Target, a bacterial adenosylcobinamide kinase: MGFVFVTGGARSGKSELAVRLGRESGSAVTFIATATAGDAEMEERIRGHRSGRPEHWSTVDAPLALLPAIAAVSTHDFLIVDCLTLWVSNLLESGQSAGEIRALAEGTADELARRRGVVVTNEVGLGIVPANELARTFRDVLGAVNSTFAARAERSLLMVAGRTVELKQA

Starting design, an 86-residue minibinder: RAFDFIAYFDRDGDGRLDEDELDDFIEAMERFEDIIADLLRRARALADDGDDDDEARERAEAYLRVARWYAREQEEQYDEFVARNQ

This is the structural model for those sequences.
């Protein structure tokens, strides 16, 4: 049991890696999407394609309610959570406090640690502090959420230009 | 934005669950109840720490708010299920 934590920059190949891990799992796969309908539509236009996931996989849309969605899915399924970045953004937009988002993240990561799966996110905190308060709040909260999931992951992978680097636990 | 457990398991959309769907729904609701109980245990552990830590107190309150939110959502799901099967 356990999940893989996948981080990296935009267009780094994170979603493709998550799909590959799902195919290789040998299990039924449920894809849990945190994108809203508008976000998913915009992503398709920008990238010009979907991740290439098999049509027979179950898909669950959970832009806010990630933890209940995980509870609903069979414990035998391999889970793909794509992604924490949008999940945190959605929670902030809905009015959740940083403390509430951290509590949700800890509960979700602990539940995923009892499952087989992969969670996708964006890397943050590697440079210049954002100029405005909202961007800084998002960066700080997402960074804390990423740390929470990474601490509970079986493996952590950094995607760079379609290649992976395995990160060791601190 | 509650997650709609009944709709998730209701394959034909008629608002009723067949026997297998019902079993799956009950198992999911039990897993959700365990998750809620765990959030409450974390809140109690932070509150019982005994240290003079404002951050621990704030975190305990955040866990409580999340747990209460989900407990209400679970209760509403059970109430809806009961109402449809009367």
């Amino acid at each position: 049991m356990g999940f893989v934590f996948v981080t990296g920059g935009a267009r780094s190949g994170k979603s493709e890696l998550a799909v590959r891990l799902g195919r290789e799992s040998g299990s039924a796969v449920t894809f849990i999407a945190t994108a809203t309908a508008g976000d998913a539509e915009m992503e398709e236009r920008i990238r010009g394609h979907r991740s290439g996931r098999p049509e027979h996989w179950s898909t669950v849309d959970a832009p806010l309610a990630l933890l209940p969605a995980i509870a609903a899915v069979s414990t035998h399924d391999f889970l793909i959570v794509d992604c924490l970045t949008l999940w945190v953004s959605n929670l902030l937009e809905s009015g959740q406090s940083a403390g509430e988002i951290r509590a949700l993240a800890e509960g979700t990561a602990d539940e995923l640690a009892r499952r087989r799966g992969v969670v996708v996110t964006n890397e943050v905190g590697l440079g210049i502090v954002p100029a405005n308060e909202l961007a800084r709040t998002f960066r700080d909260v997402l960074g804390a959420v990423n740390s929470t999931f990474a601490a509970r992951a079986e493996r952590s992978l950094l995607m760079v230009a379609g290649r992976t680097v395995e990160l060791k636990q601190a | 934005r509650a997650f709609d457990f009944i709709a998730y398991f209701d394959r034909d959309g008629d608002g009723r669950l067949d026997e297998d769907e019902l079993d799956d729904f009950i198992e999911a609701m039990e897993r959700f109840e365990d998750i809620i109980a765990d959030l409450l245990r974390r809140a109690r552990a932070l509150a019982d720490d005994g240290d003079d830590d404002d951050e621990a107190r704030e975190r305990a309150e955040a866990y409580l708010r999340v747990a209460r939110w989900y407990a209400r959502e679970q209760e509403e799901q059970y109430d809806e299920f009961v109402a449809r099967n009367q």

The site centred on two helical stretches of the target. One carried the small, nonpolar Leu67, Pro68, Ala71 and Ala72, with Val60 on a nearby strand. The other offered Ala103, Leu104 and Gly107 amid the acidic Glu100, Glu106, Asp110 and Glu111. The binder met this surface with its N-terminal loop and three helices. All structures and effects on binding described here were computed, not measured. Each step was compared with the parent sequence, meaning the best design up to that point.

Step 1 was R65L, in binder helix 3, where Arg65 had packed against the target's Glu100 and formed a salt bridge with it. Predicted binding was reduced. Leucine only grazed Glu100, and the loss of a polar partner for that carboxylate was the likely cost. The starting design remained the parent sequence.

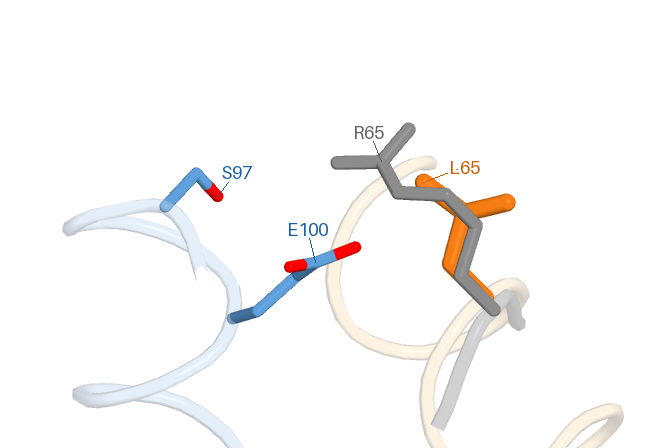
R65L beside target Ser97 and Glu100, with the old side chain in gray, the new one in orange and target residues in blue. Dashes in these pictures mark polar contacts in a single prediction; the text goes by what most predictions agree on, which may be fewer bonds.

Step 2 combined A28R/Y63R/V66L. Ala28, in helix 2, had rested on the target's Ala72. In helix 3, Tyr63 had packed on target Ala103 and hydrogen-bonded to Glu106, while Val66 lay against target Glu100 and Leu104. The set was predicted to destabilize the complex severely and was dropped. No reliable binding pose emerged. Arginine may have been too large for the space at position 28, but the three effects could not be separated.

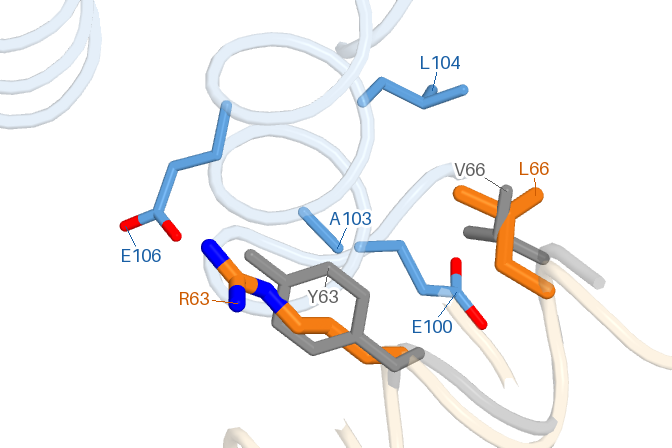
Y63R and V66L near target Glu100, Ala103, Leu104 and Glu106, with the variant laid onto the parent's pose.

Step 3, R65H, again replaced the arginine that paired with the target's Glu100. Predicted binding was essentially unchanged, and the parent sequence kept Arg65. Histidine packed against Glu100 and hydrogen-bonded to it. Taken with the leucine result, this suggested that a polar interaction mattered here and that a full salt bridge was optional.

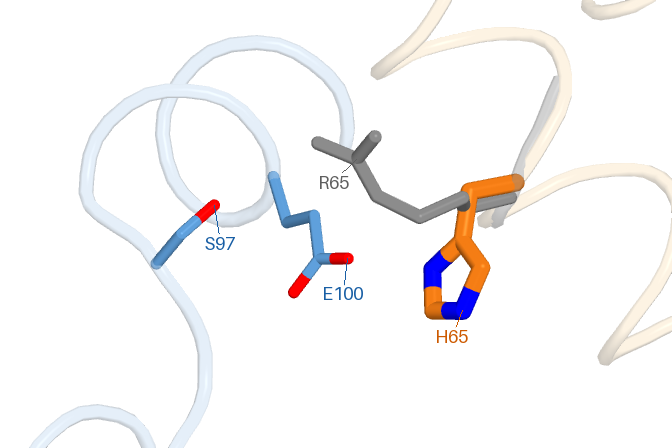
R65H with target Ser97 and Glu100.

Step 4 introduced D34A in helix 2, at an aspartate with no persistent contact with the target. The substitution was predicted to strengthen binding and became part of the parent sequence. Ala34 made no lasting contact either, so the contacts did not explain the gain. Alanine favors helices more than aspartate does, and removing a negative charge might also have helped near an acidic surface.

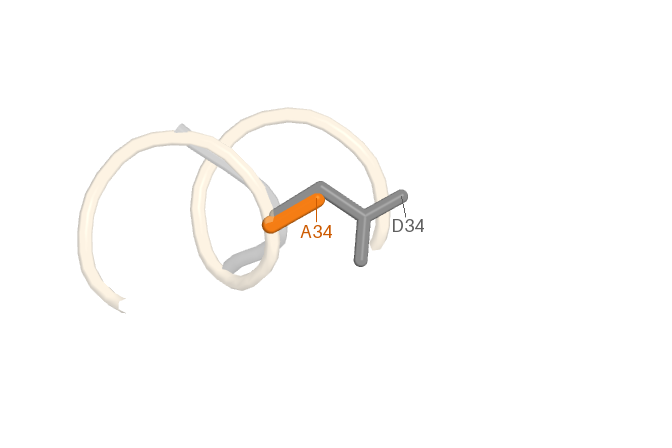
D34A, with no target residue close enough to be drawn.

Step 5 tested A28T, at the helix 2 alanine that sat against the target's Ala72. It was predicted to be highly damaging and was discarded. The variant could not be placed on the target with confidence. Threonine adds a branched, partly polar side chain, which probably did not fit where two methyl groups had met. The same crowding could have affected the earlier variant containing Arg28.

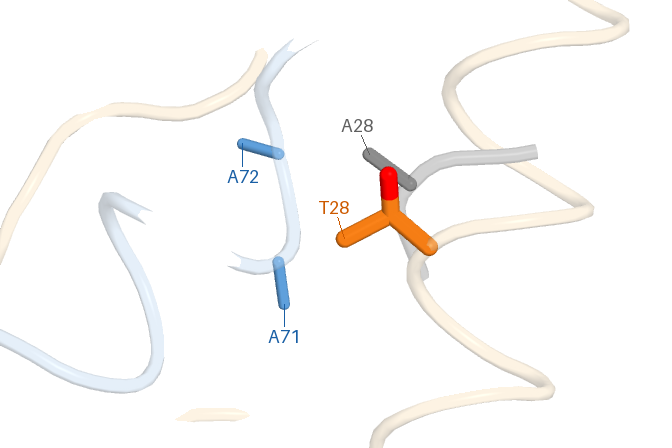
A28T opposite target Ala71 and Ala72.

Step 6 made F3P in the N-terminal loop, where Phe3 had spread across the target's Val60, Pro68, Ala69 and Ala72. Predicted binding fell sharply, so Phe3 stayed. The model found no dependable pose. Proline's small ring presumably could not cover this shallow nonpolar patch, and it would also have constrained the loop's backbone.

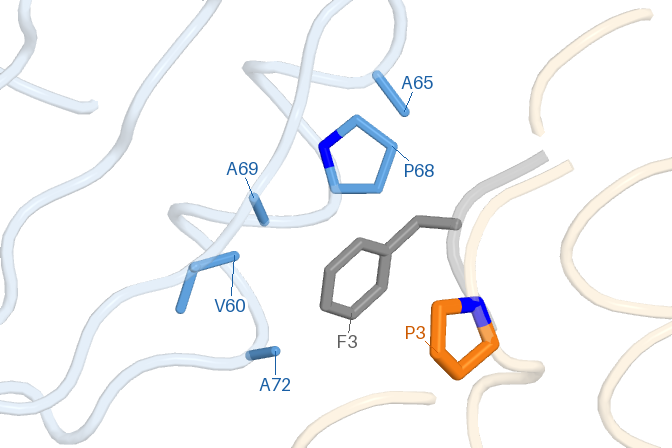
F3P near target Val60, Ala65, Pro68, Ala69 and Ala72, with the variant superposed on the parent's pose.

Step 7 was R1M. In the parent sequence, the terminal Arg1 only brushed the target's Leu64 and Ala65. The substitution was predicted to be tolerated, with no clear benefit, and was not adopted. Methionine touched the same residues just as lightly, suggesting that this position contributed little.

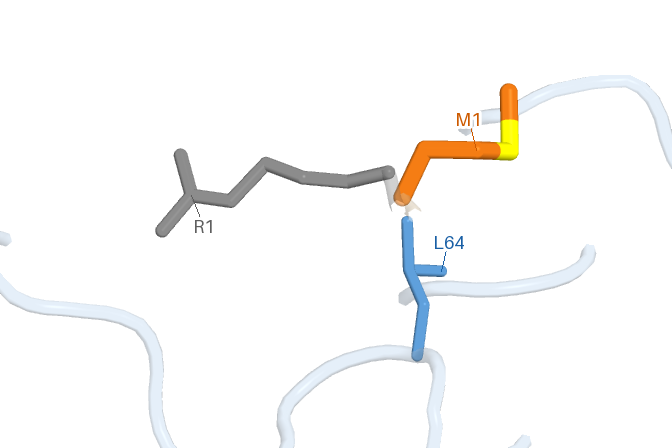
R1M next to target Leu64.

Step 8 brought together F32I/L39Q/R59K. In helix 2, Phe32 had packed on the target's Pro68 and Ala71, and Leu39 had lightly touched target Ala103 and Gly107. Arg59, in helix 3, had formed a salt bridge with target Glu106. The combination was predicted to weaken binding greatly and was set aside. It yielded no trustworthy pose. Lysine preserved the charge, so the lost aromatic ring and the polar glutamine facing a nonpolar patch were the likelier causes, though neither was tested alone.

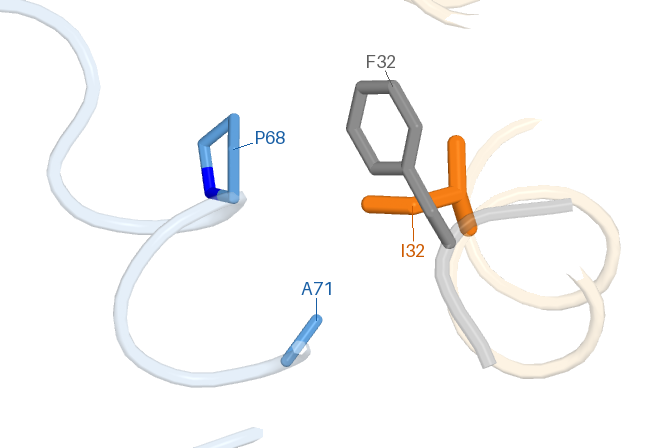
F32I with target Pro68 and Ala71.

Step 9 applied I35V/R42Q/R59N. Ile35, in helix 2, had packed against the target's Leu67 and Glu111, while binder Arg42 and Arg59 formed salt bridges with target Asp110 and Glu106, respectively. Predicted binding was much reduced, and the parent sequence stood. Val35 kept the isoleucine's partners and Gln42 hydrogen-bonded to Asp110, but Asn59 had no stable contact. Binder Val66 gained packing on target Ala103, whereas Phe32 lost target Ala71 and Tyr63 lost its hydrogen bond to Glu106. Giving up both salt bridges to the acidic helix was a plausible cause, although the shorter valine may have contributed.

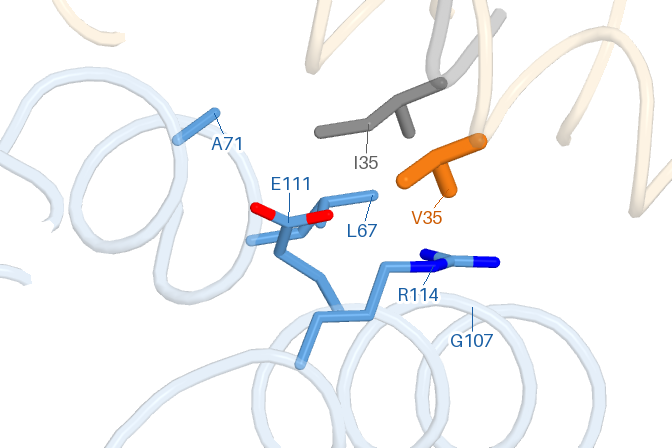
I35V among target Leu67, Ala71, Gly107, Glu111 and Arg114.

Step 10, F3I, put isoleucine in place of the loop phenylalanine covering the target's Val60, Pro68, Ala69 and Ala72. This was predicted to destabilize the complex strongly, and it was not kept. As with proline, no convincing pose was obtained. Hydrophobicity alone therefore seemed insufficient, and the patch probably needed the reach and flat face of an aromatic ring.

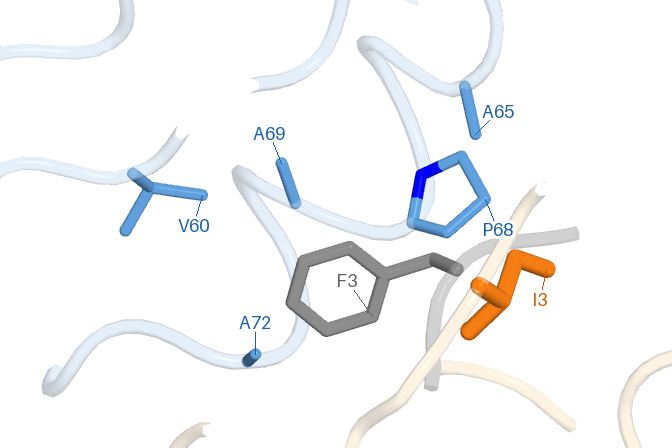
F3I with target Val60, Ala65, Pro68, Ala69 and Ala72.

Step 11 combined R1E/R31Y/L39P. Binder Arg1 had grazed the target's Leu64 and Ala65, and Leu39 had grazed Ala103 and Gly107. Arg31, in helix 2, had hydrogen-bonded to the backbone of target Ala71 and Ala72 and packed on Ala71 and Thr75, despite lying near the like-charged target Arg115. The trio was predicted to be very damaging and was abandoned. Its placement on the target was uncertain. Proline could have disrupted helix 2, and tyrosine could hardly have reproduced the arginine's backbone hydrogen bonds, but no single substitution could be blamed.

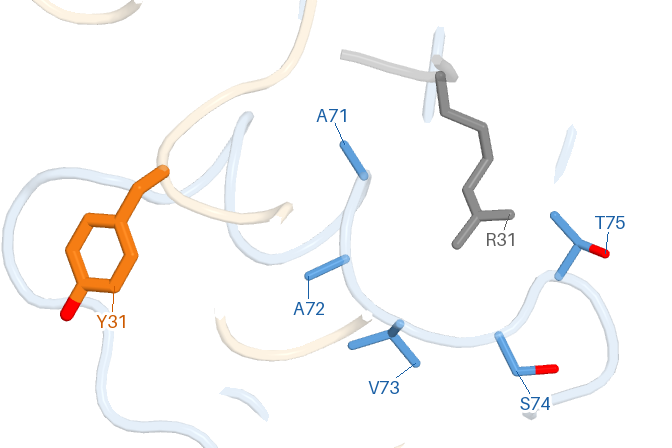
R31Y near target Ala71, Ala72, Val73, Ser74 and Thr75, with the variant laid onto the parent's pose.

Step 12 was W69R in helix 3, where Trp69 had made only glancing contact with the target's Gln96 and Leu104. Predicted binding was greatly improved, and Arg69 joined Ala34 in the parent sequence. The arginine hydrogen-bonded to Gln96. A flexible hydrogen-bond donor apparently suited this polar edge better than a large, poorly packed ring, and its charge may have complemented the nearby target Glu100.

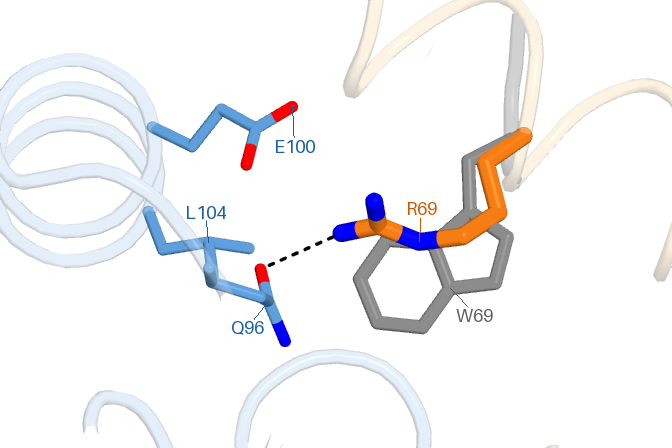
W69R with target Gln96, Glu100 and Leu104.

Step 13 introduced F9H/L39F/Y63H. Phe9, in helix 1, had packed on the target's Ala72, and Leu39 only just reached target Ala103. Tyr63 had packed on that same alanine and hydrogen-bonded to target Glu106. Together the substitutions were predicted to stabilize the complex, and all three were carried forward. Both histidines kept their predecessors' contacts, while Phe39 packed against target Leu67, Ala103, Leu104 and Gly107. Binder Ala62 and Val66 lost their packing on target Glu100, and Arg42 was no longer close to the like-charged target Arg152. Fuller packing between the two target helices was the most visible explanation, but L39F was never tried on its own.

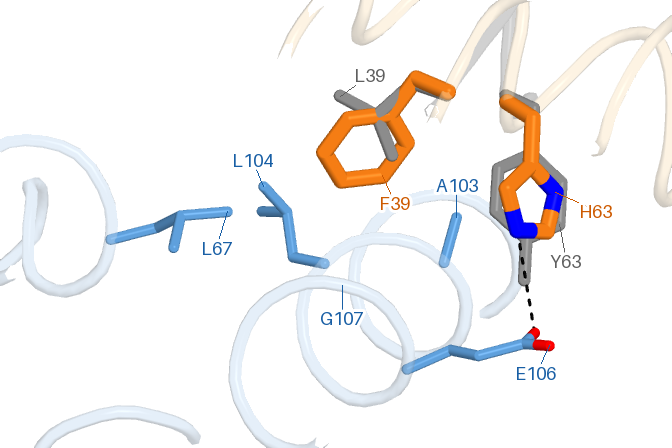
L39F and Y63H with target Leu67, Ala103, Leu104, Glu106 and Gly107.

Step 14 tested Y70F in helix 3, where Tyr70 lay against the target's Pro68 and Leu104. The effect on binding was predicted to be neutral, and the parent sequence retained tyrosine. Phenylalanine held both contacts and also reached target Leu67, which suggested that the hydroxyl was dispensable.

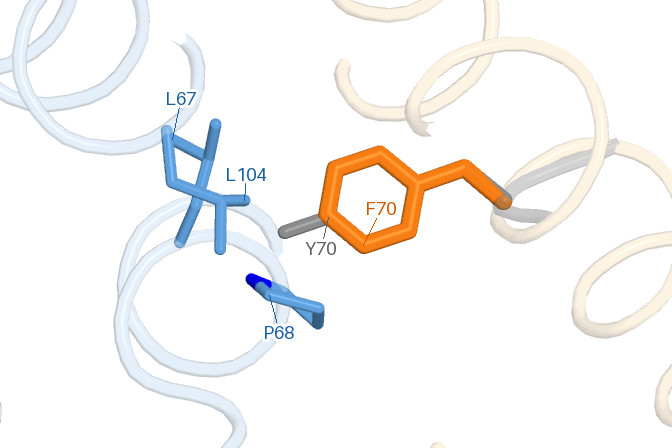
Y70F against target Leu67, Pro68 and Leu104.

Step 15, Y70A, replaced the same tyrosine over the target's Pro68 and Leu104 with alanine. This was predicted to weaken binding and was not taken up. Ala70 made no sustained contact. Binder Phe39 also lost target Ala103, and Val66 exchanged target Leu104 for Glu100. The ring, common to tyrosine and phenylalanine, thus appeared to cover the nonpolar surface and support its neighbors' packing.

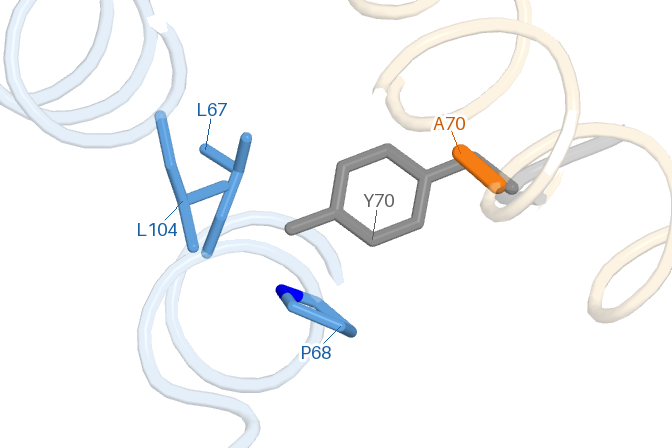
Y70A facing target Leu67, Pro68 and Leu104.

Step 16 made D14A in the loop after binder helix 1, at an aspartate with no regular target contact. Predicted binding was substantially reduced, so Asp14 was retained. Ala14 did not engage the target either, but the pose shifted: binder Phe3 lost target Ala69, and Tyr8 lost target Val60 and Ala72. The aspartate may have shaped this glycine- and aspartate-rich loop and thereby positioned the N-terminal segment.

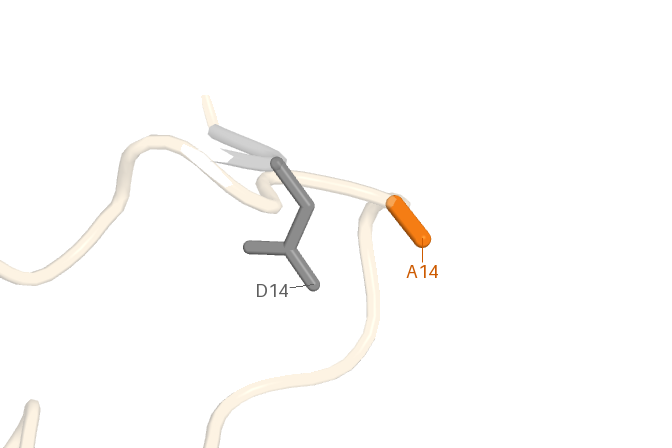
D14A, with the parent binder laid onto the new pose and no target residue near enough to be drawn.

The best design was the one from step 13, carrying F9H/D34A/L39F/Y63H/W69R. Its interface was modelled with confidence, and its predicted binding was much better than that of the starting design.

Final sequence: RAFDFIAYHDRDGDGRLDEDELDDFIEAMERFEAIIADFLRRARALADDGDDDDEARERAEAHLRVARRYAREQEEQYDEFVARNQ

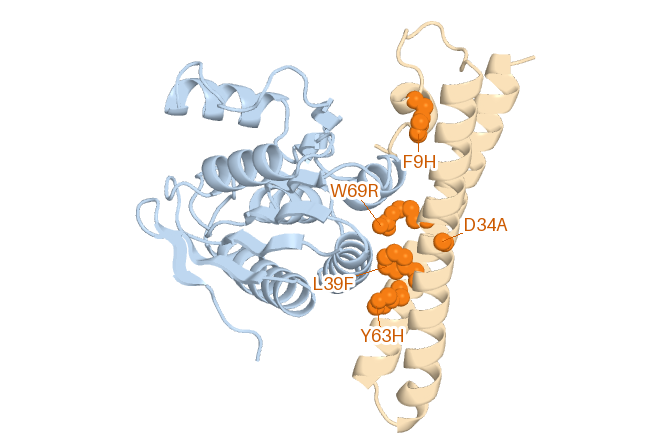
The whole final complex, with the target in pale blue, the binder in pale orange and the side chains that differ from the start as orange spheres.

Overall, the predictions favored aromatic rings over the target's nonpolar surface. The evidence was clearest for binder Phe3 on the patch around target Pro68 and Ala72, and for tyrosine or phenylalanine at position 70 over target Pro68 and Leu104. Binder Phe32, Ile35 and Phe39 completed this core, although they were changed only in combinations. Position 28, close against target Ala72, appeared to need a side chain as small as alanine.

Around that core, the predictions favored basic or hydrogen-bonding side chains: arginine at binder position 69 for target Gln96, and arginine or histidine at 65 for Glu100. With less direct evidence, they supported keeping binder Arg42 for target Asp110, Arg59 and His63 or Tyr63 for Glu106, and Arg31 for the backbone around Ala71 and Ala72. Away from the contacts, they preferred alanine at 34 and aspartate at 14. The changes to avoid were replacing the ring at 3 or 70 with a smaller aliphatic group, crowding position 28 and stripping polar partners from the target's acidic helix.